# Nanobody Recognition of a DUF4176 Domain: A Case Study in Side-Chain Choice

The target is a DUF4176 domain-containing protein from Olsenella, and the binder is a nanobody; residues are numbered sequentially along each chain as shown.

Target: MGIGTTYLPIGSVVELKGGERPLMVAAVMARDGNSGRLWDYMGYPYPEGRRDVASDYFFDGDMIESLLHLGYFNDETMAFQSFLAEQEGEYRRQRKESRGEDRS

Starting nanobody, the first baseline: QVQLVESGGGLVQPGGRLRLSCAASGFIKGILLMQWYRQSPGTERELVAAIAWKTGSTDYGDSVKGRFTISRDNAKTTVYLEMNSLKPEDTATYYCSAFKTSPDYWGRGTQVTVSS

Modelled complex:
């Protein structure tokens, strides 16, 4: 019953460490279809958004330098945060696997 | 580690006001977001307000929008919650939270009671 923010909400705008431009968060627990790798986030360049498939930027939470704008909250956002909290353990396992980090 | 200490709770009559404070200390580099949550016994924790650490961008839960204001004082690493037009349904323990990555950091909470 004590679930807070698990992932930044969709529509949040961030700057990445060493990044050239802001990104708007557009997905969480996202799979890059080219590599099959899982990432904490996928985002689009701000302000123009997604103009083609090259606009899809994948990144993890520890790559974020700062939060510029917090995405929209409502009851559905809060429920989604709770769902993400329930999925966190399995997601972390799958992400590790998707990067070849969990191979015996 | 980040330590969060809330203060400013108390007993107030309906229509009254209170100001809560959350002092952050320890390894605070990289905090992206500070939030206030509240919880009454037997209920789920509810987001009250949030503020983006760098820009001061804010958002509020629907039940408090227009009545509560979140703000910060970066010189003291403190976040505030100004609560106006308080109602009995605002009675809860109020918690401060800091987010870098999951999981977030939490304070112990401060009690707010709105009663005639």
């Amino acid at each position: 019953m004590g679930i807070g923010t698990t992932y930044l909400p969709i529509g949040s705008v961030v700057e990445l460490k060493g990044g050239e431009r802001p990104l708007m968060v557009a997905a969480v627990m996202a799979r890059d279809g080219n590599s099959g790798r899982l990432w904490d986030y996928m985002g689009y360049p701000y302000p123009e958004g997604r103009r083609d498939v090259a606009s899809d930027y994948f990144f993890d939470g520890d790559m974020i330098e700062s939060l510029l704008h917090l995405g929209y909250f409502n009851d559905e956002t809060m429920a989604f945060q709770s769902f993400l909290a329930e999925q966190e353990g399995e997601y972390r396992r799958q992400r590790k696997e998707s990067r070849g980090e969990d191979r015996s | 580690q980040v330590q969060l200490v809330e203060s400013g709770g108390g007993l107030v009559q309906p229509g009254g006001r209170l100001r809560l404070s959350c002092a952050a200390s320890g390894f605070i580099k990289g905090i992206l977001l500070m939030q206030w949550y509240r919880q009454s016994p037997g209920t789920e924790r509810e987001l009250v307000a949030a503020i983006a650490w760098k820009t001061g961008s804010t958002d509020y839960g629907d039940s408090v929008k227009g009545r509560f204001t979140i703000s910060r004082d970066n010189a003291k690493t403190t976040v505030y919650l100004e609560m106006n037009s308080l109602k009995p349904e605002d009675t809860a323990t109020y918690y401060c939270s800091a987010f870098k990555t999951s999981p977030d950091y939490w304070g112990r909470g401060t009690q707010v009671t709105v009663s005639s």

Every structure and every binding effect described here is a computational prediction, not a measurement.

## CDR1, CDR2 and the base of CDR3

The first design carries L33Y + S57N. In the baseline, L33 in CDR1 rests against the target's T5, L67 and L70, a largely nonpolar patch. S57, at the end of CDR2, makes only light contact with the target's L68, H69 and L70. When L33Y + S57N is modelled, the complex with the target is destabilized, and the baseline stands. Y33 keeps L67 and L70 but trades T5 for L8, while N57 touches H69 and hydrogen-bonds to the backbone of L70. Elsewhere, the binder's Q35 loses its hydrogen bond to T5. A plausible reason is that tyrosine's bulk and polar hydroxyl suit this nonpolar patch less well than leucine, though the two substitutions are not separated.

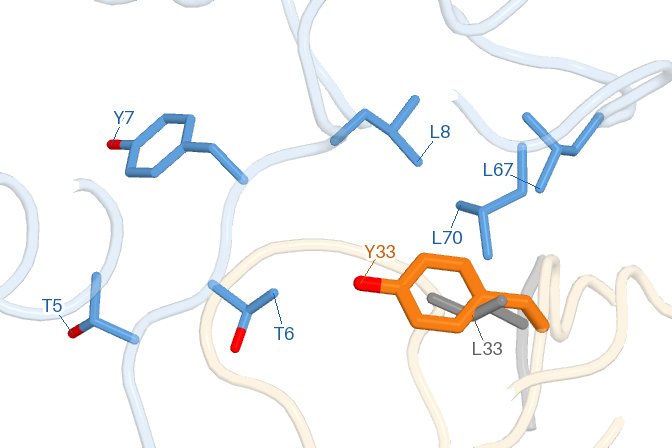
Close-up of L33Y, with the old side chain in gray, the new one in orange and the target's T5, T6, Y7, L8, L67 and L70 in blue. Throughout, dashed lines are the polar contacts of just the one model drawn; the description keeps to bonds found in a majority of the models.

The next design moves to CDR3 with T101S + D104Q. T101 touches the target's G61. D104 lies against G4, and its side chain hydrogen-bonds to the backbone of T5. Adding T101S + D104Q to the binder should, by prediction, make binding tighter, and this design becomes the baseline. S101 has no lasting contact with the target, whereas Q104 keeps the hydrogen bond to the backbone of T5 and now touches T5 as well as G4. The binder's Y37 and R45 also gain hydrogen bonds, to T5 and to the backbone of I3. Glutamine is longer than aspartate and uncharged, which may help it follow this strand, but T101S could contribute too.

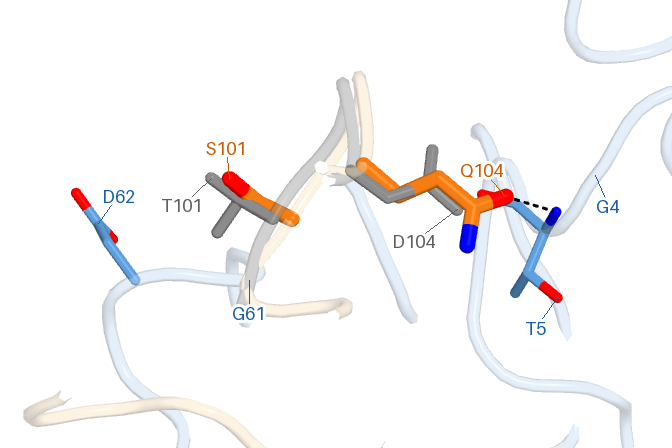
Close-up of D104Q and T101S, with the target's G4, T5, G61 and D62.

## CDR1 and CDR2 over L67 and L68

Next comes L33G + T55D. L33 now contacts the target's L67 and L70, and T55, in CDR2, touches L68 while its side chain hydrogen-bonds to that residue's backbone. What L33G + T55D produces, where the target is concerned, is much weaker predicted binding, so the baseline is unchanged. The model does not place either new residue reliably, so there are no new contacts to interpret. Glycine has no side chain with which to cover L67 and L70, and that loss probably matters. The share owed to T55D remains open.

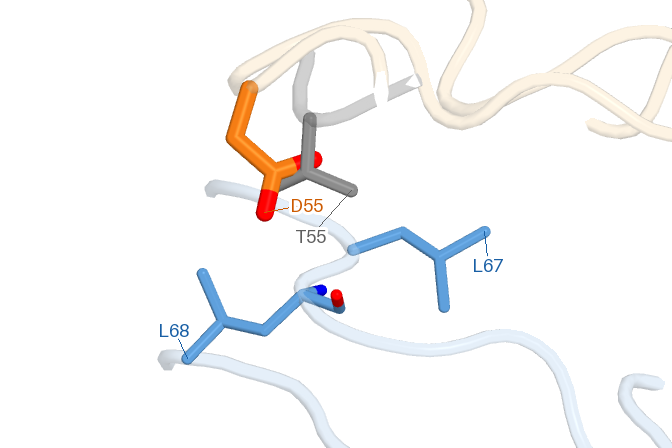
Close-up of T55D, with the target's L67 and L68.

The following design pairs A52W in CDR2 with F99T in CDR3. A52 is a small residue resting on the target's L67. F99 is a large aromatic one, in contact with T5, T6, Y7 and L8. It seems that the A52W + F99T variant binds the target far less strongly than the baseline, according to the prediction, and it is set aside. Again the modelled interface is too uncertain to assign contacts to the new side chains. The design adds bulk where the baseline has little and removes a broad aromatic surface where the baseline has one; either change could be responsible.

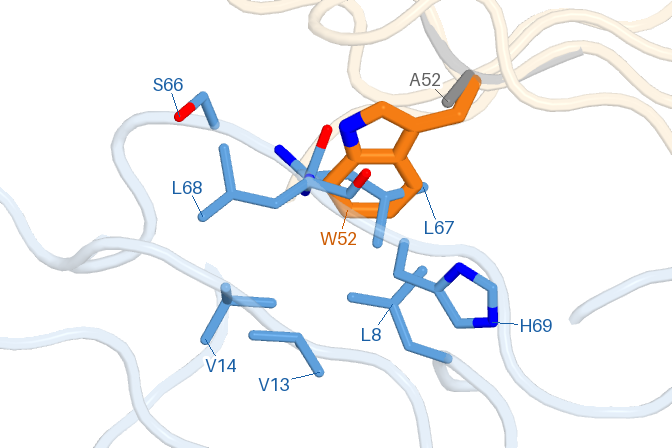
Close-up of A52W, laid onto the earlier design's pose, with the target's L8, V13, V14, S66, L67, L68 and H69.

Position 52 changes again in A52L + T55D, which also returns aspartate to position 55. The baseline contacts are those already described: A52 on the target's L67, and T55 on L68 with a hydrogen bond to its backbone. When A52L + T55D is modelled, the complex with the target is essentially unaffected, and the baseline is kept. L52 spreads over L67, L68 and H69, while D55 holds no lasting contact. The added nonpolar contact from leucine may offset the lost threonine hydrogen bond. Aspartate at position 55 is therefore not ruinous in every setting.

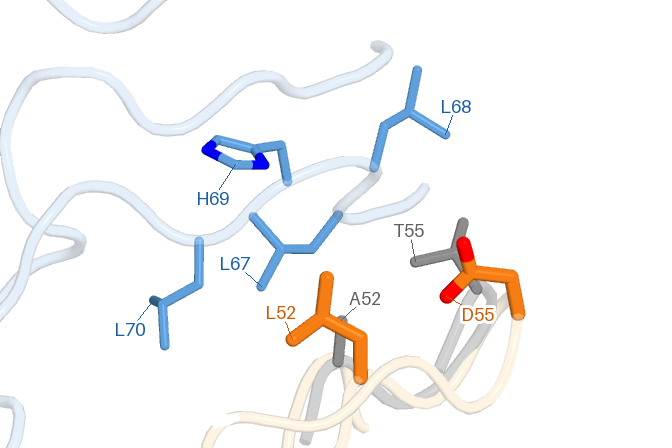
Close-up of A52L and T55D, with the target's L67, L68, H69 and L70.

## The outer loops and the tip of CDR3

G30P + S57Q alters one residue in CDR1 and one in CDR2. G30 has no lasting contact with the target, and S57 only grazes L68, H69 and L70. Adding G30P + S57Q to the binder should make binding tighter, the model predicts, and the design is carried forward as the new baseline. P30 now touches the target's E65. Q57 sits against H69 and L70, and its side chain hydrogen-bonds to the backbone of L70. Glutamine's longer, polar side chain probably reaches what serine could not, although the proline may share the credit.

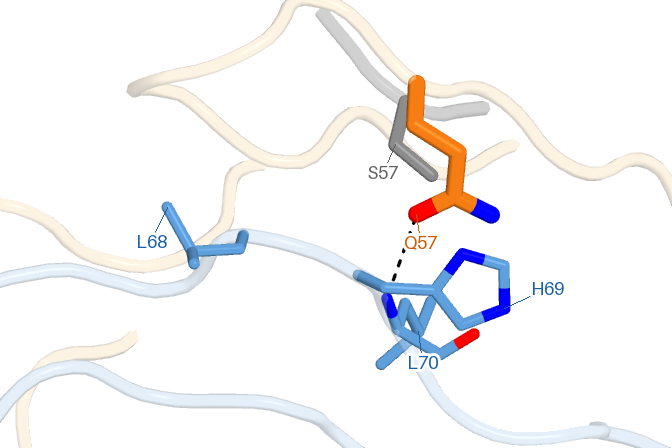
Close-up of S57Q, with the target's L68, H69 and L70.

In I28T + F99I, the first substitution falls at a CDR1 residue that has no lasting contact with the target. The second falls at F99, which covers the target's T5, T6, Y7 and L8. What I28T + F99I produces, where the target is concerned, is much weaker predicted binding, and the baseline stays in place. T28 is as detached as I28 was, and I99 retains only T6. The binder's Q35 also loses its hydrogen bond to T5. The smaller, non-aromatic isoleucine covers less of the target, which may explain part of the drop, but the effect of I28T cannot be excluded.

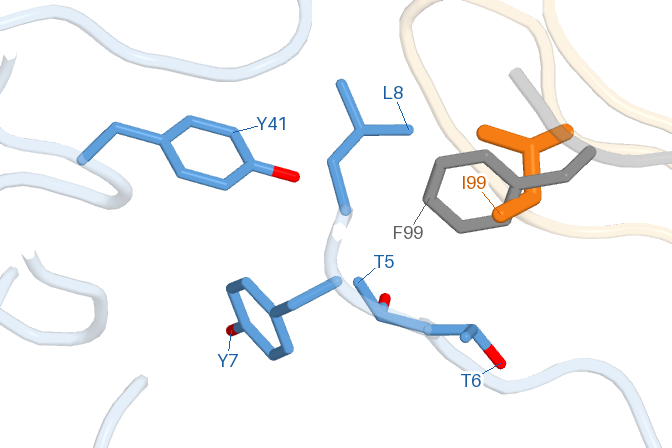
Close-up of F99I, with the target's T5, T6, Y7, L8 and Y41.

F99I returns with a different partner in F99I + S102N, both in CDR3. F99 has the same four target neighbors as before, while S102 touches T6 and hydrogen-bonds to the target's E88. It seems that the F99I + S102N variant binds the target far less strongly than the baseline, again as a prediction, and it is not adopted. I99 again keeps only T6, and N102 exchanges E88 for a hydrogen bond to D40. The binder's Y37 and Q35 lose their hydrogen bonds to T5. The reduced contact at position 99 is a reasonable suspect, but the paired change leaves the cause unsettled.

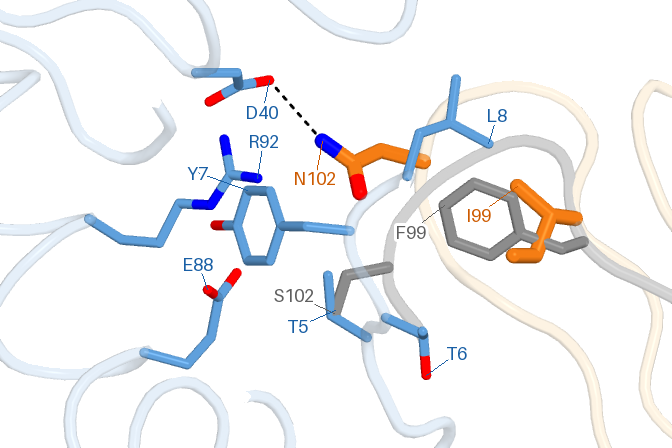
Close-up of F99I and S102N, with the target's T5, T6, Y7, L8, D40, E88 and R92.

L32I + S102N keeps the CDR3 substitution and pairs it with one in CDR1. L32 nestles against the target's I64 and S66; S102 still touches T6 and hydrogen-bonds to E88. When L32I + S102N is modelled, the complex with the target is strongly destabilized, and the baseline remains. I32 contacts S66 and L67 but loses I64, and N102 makes only faint contact with G4, E88 and R92. Isoleucine is as nonpolar as leucine but differently shaped, so fit, more than polarity, may be the issue at position 32. The altered contacts at position 102 could matter equally.

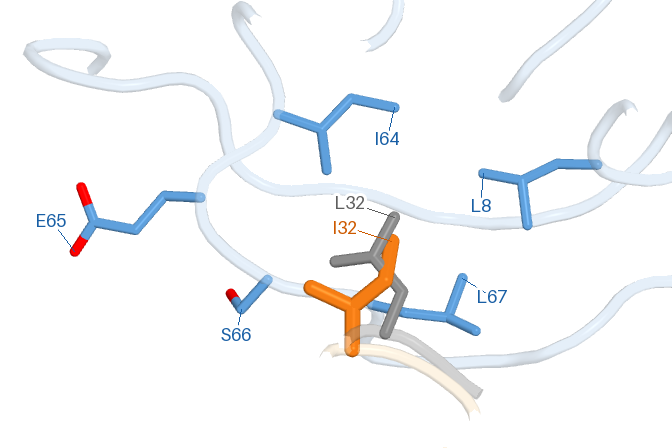
Close-up of L32I, with the target's L8, I64, E65, S66 and L67.

The next design, S102N + P103I, changes two neighbors at the tip of CDR3. S102 has the contacts just described, and P103 has none that last. Adding S102N + P103I to the binder should make binding tighter, on the model's prediction, and this design becomes the baseline. The whole pose shifts. N102 now forms a backbone-to-backbone hydrogen bond with the target's T6, touches Y7 and Y41, and hydrogen-bonds through its side chain to D40 and Y41. I103 lightly touches I3 and G4. Q104 gains a backbone-to-backbone hydrogen bond with G4, while P30 loses E65 and Q35 loses T5. Asparagine's polar amide suits the polar groups of D40 and Y41, but the benefit appears only with P103I present.

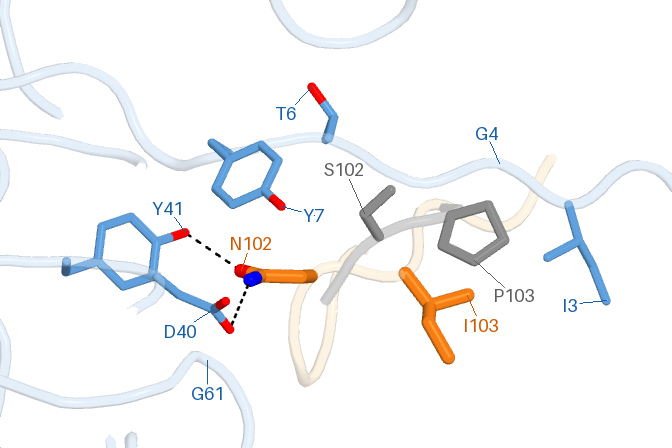
Close-up of S102N and P103I, with the target's I3, G4, T6, Y7, D40, Y41 and G61.

## CDR1 and CDR2 along the I64 to L70 stretch

T55W + D59V returns to CDR2 in the shifted pose. T55 still touches the target's L68 and hydrogen-bonds to its backbone, while D59 lightly contacts G71 and F73. What T55W + D59V produces, where the target is concerned, is much weaker predicted binding, and the baseline holds. W55 still covers L68 but without the hydrogen bond, and V59 moves to L70. The backbone hydrogen bonds from the binder's N102 to T6 and from Q104 to G4 also disappear. Tryptophan's bulk may disturb the fit, although D59V could also contribute.

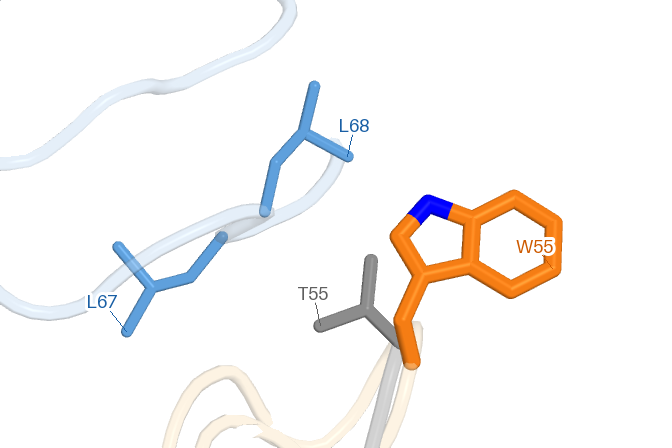
Close-up of T55W, with the target's L67 and L68.

In L32R + Q57S, L32 begins in contact with the target's I64 and S66. Q57 touches H69, and its side chain hydrogen-bonds to the backbone of L70. It seems that the L32R + Q57S variant binds the target far less strongly than the baseline, as predicted, and it goes no further. Neither new side chain can be placed with confidence. Arginine brings a positive charge to a spot where leucine met the nonpolar I64, a likely penalty, while serine is shorter than the glutamine it replaces.

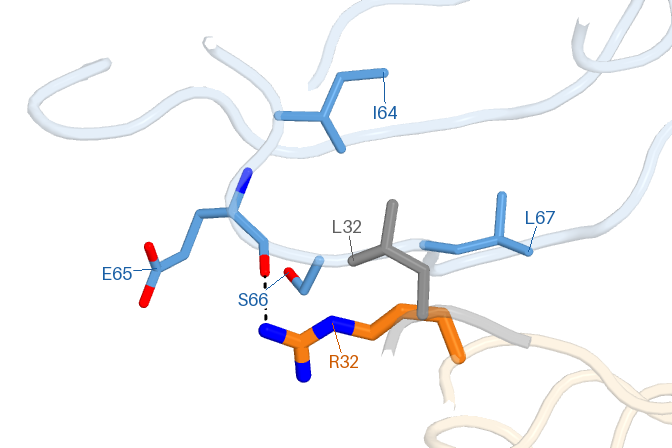
Close-up of L32R, with the target's I64, E65, S66 and L67.

L33V + F99R alters CDR1 and CDR3 together. L33 lies on the target's L67 and L70, and F99, in the present pose, on T6 and L8. When L33V + F99R is modelled, the complex with the target is destabilized, and the baseline is retained. V33 keeps L67 but loses L70. R99 keeps T6, loses L8 and gains a hydrogen bond to the backbone of Y7. That new polar contact evidently does not compensate for the nonpolar contact given up at the two positions.

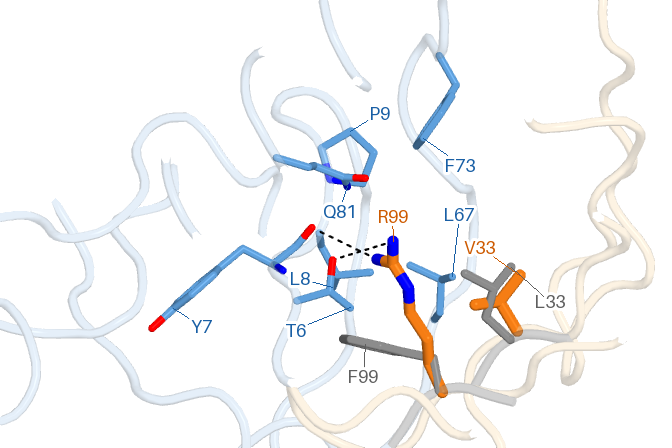
Close-up of F99R and L33V, with the target's T6, Y7, L8, P9, L67, F73 and Q81.

T55M + Q57L replaces two polar CDR2 residues with nonpolar ones. Each original side chain hydrogen-bonds to the target's backbone, T55 at L68 and Q57 at L70, and each also touches a neighbor, L68 and H69 respectively. Adding T55M + Q57L to the binder should make binding far weaker, the prediction says, and the baseline is unchanged. M55 still covers L68, but L57 only brushes it. Neither new side chain can form the hydrogen bonds that were lost, which is the simplest explanation for the pair.

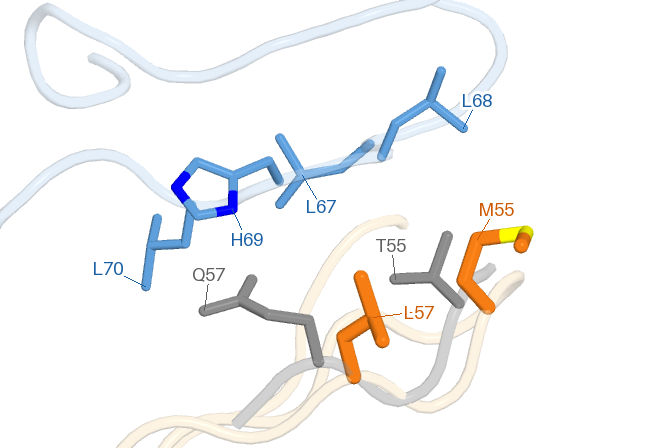
Close-up of Q57L and T55M, with the target's L67, L68, H69 and L70.

## Charged contacts and their nonpolar neighbors

K29E + F99I tests a charge in CDR1 alongside the now familiar change in CDR3. K29 sits near the target's K17, so two positive charges face each other. F99 touches T6 and L8. What K29E + F99I produces, where the target is concerned, is essentially unaltered predicted binding, and the baseline is kept. E29 forms a salt bridge with K17, while I99 keeps T6 and loses L8. The favorable pairing of opposite charges may offset the smaller contact at position 99. Here F99I comes without the large loss seen in its earlier pairings.

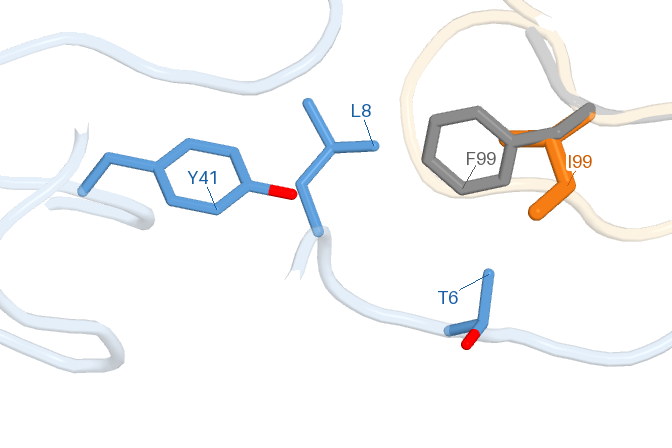
Close-up of F99I, with the target's T6, L8 and Y41.

L32I + Q57V starts from L32 on the target's I64 and S66, and from Q57 on H69 with its hydrogen bond to the backbone of L70. It seems that the L32I + Q57V variant binds the target far less strongly than the baseline, by prediction, and it is dropped. I32 makes only slight contact with I64, E65, S66 and L67, and V57 merely grazes L68. T55 loses its hydrogen bond to the backbone of L68 as well. Valine cannot replace glutamine's side-chain hydrogen bond, a probable part of the loss, with L32I as a possible second part.

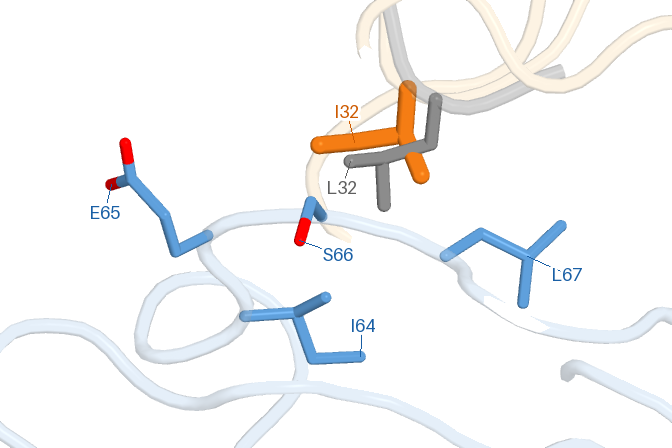
Close-up of L32I, with the target's I64, E65, S66 and L67.

Q35F + K54Y joins a CDR1 residue that only lightly meets the target's F73 to a CDR2 residue with a larger role. K54 forms a salt bridge with the target's E15 and touches S66. When Q35F + K54Y is modelled, the complex with the target is strongly destabilized, and the baseline stands. F35 has no lasting contact, and Y54 only skims L67. The binder's A52 loses L67, and T55 loses its hydrogen bond to L68. Tyrosine lacks the positive charge that pairs with E15, a likely cost, though Q35F may add to it.

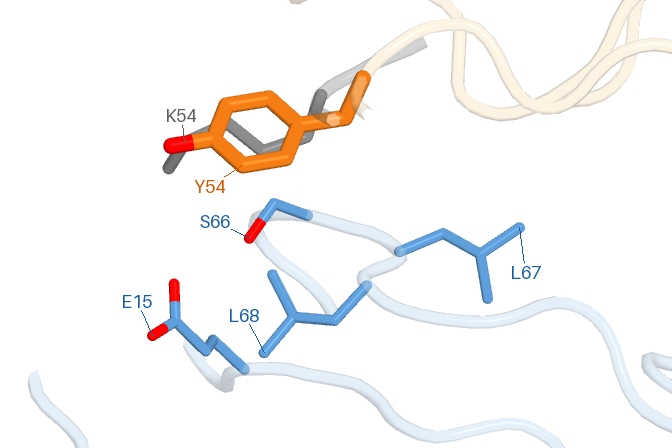
Close-up of K54Y, with the target's E15, S66, L67 and L68.

A52I + Q104N combines CDR2 with CDR3. A52 rests on the target's L67; Q104 touches T6 and shares a backbone-to-backbone hydrogen bond with G4. Adding A52I + Q104N to the binder should make binding weaker, in the model's prediction, and the baseline is not replaced. I52 reaches L67, H69 and L70, and N104 keeps the contacts of Q104. However, T55 and Q57 lose their hydrogen bonds to the backbones of L68 and L70. The larger isoleucine may crowd these neighbors, so its extra nonpolar contact comes at a price.

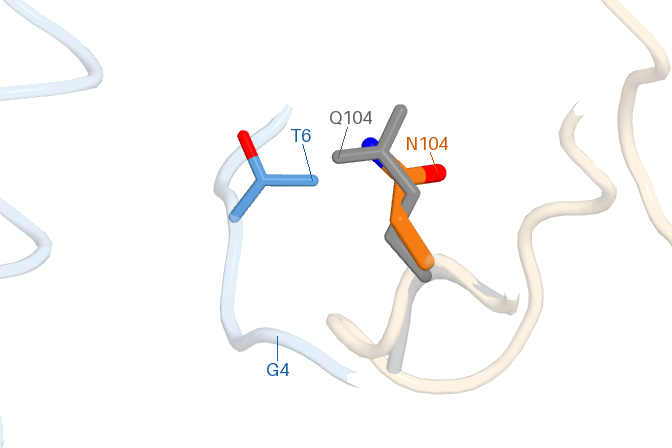
Close-up of Q104N, with the target's G4 and T6.

## The assembled interface

The best design overall is the one that introduced S102N + P103I. Compared with the starting nanobody, it carries G30P, S57Q, T101S, S102N, P103I and D104Q, and its predicted binding is far stronger.

Best design: QVQLVESGGGLVQPGGRLRLSCAASGFIKPILLMQWYRQSPGTERELVAAIAWKTGQTDYGDSVKGRFTISRDNAKTTVYLEMNSLKPEDTATYYCSAFKSNIQYWGRGTQVTVSS

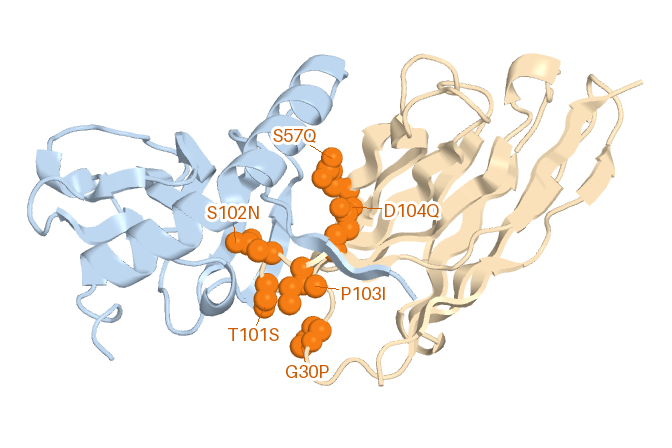
The whole complex, with the target in pale blue, the binder in pale orange and the side chains that differ from the starting nanobody as orange spheres.

## What this target wants from a binder

The predictions favor leucine at positions 32 and 33, facing the target's I64, S66, L67 and L70. Isoleucine or arginine at 32, and tyrosine, glycine or valine at 33, all appear in weaker designs, though always with a partner substitution.

CDR2 needs polar side chains among nonpolar neighbors. Lysine at 54 pairs with E15, while threonine at 55 and glutamine at 57 hydrogen-bond to the backbones of L68 and L70. Nonpolar replacements at 55 and 57 accompany large losses. Aspartate at 55 is less clear, since its outcome depends on its partner. Alanine at 52 is a sound small residue over L67: leucine is tolerated alongside T55D, but tryptophan and isoleucine occur in weaker designs.

In CDR3, phenylalanine at 99 offers broad contact near T6 and L8. Threonine and arginine accompany losses there, while isoleucine is tolerated only alongside K29E. Asparagine at 102 suits D40 and Y41 when isoleucine is at 103; without that partner, it appears only in weaker designs. Glutamine at 104 is favored near G4 and T6, although its gain arrived with T101S.

The things to avoid are charge against the nonpolar patch, bulk at position 52, and the loss of side chains that hydrogen-bond to the L68 and L70 backbones. Near K17, an acidic residue at 29 is a reasonable option, but its separate value is unresolved.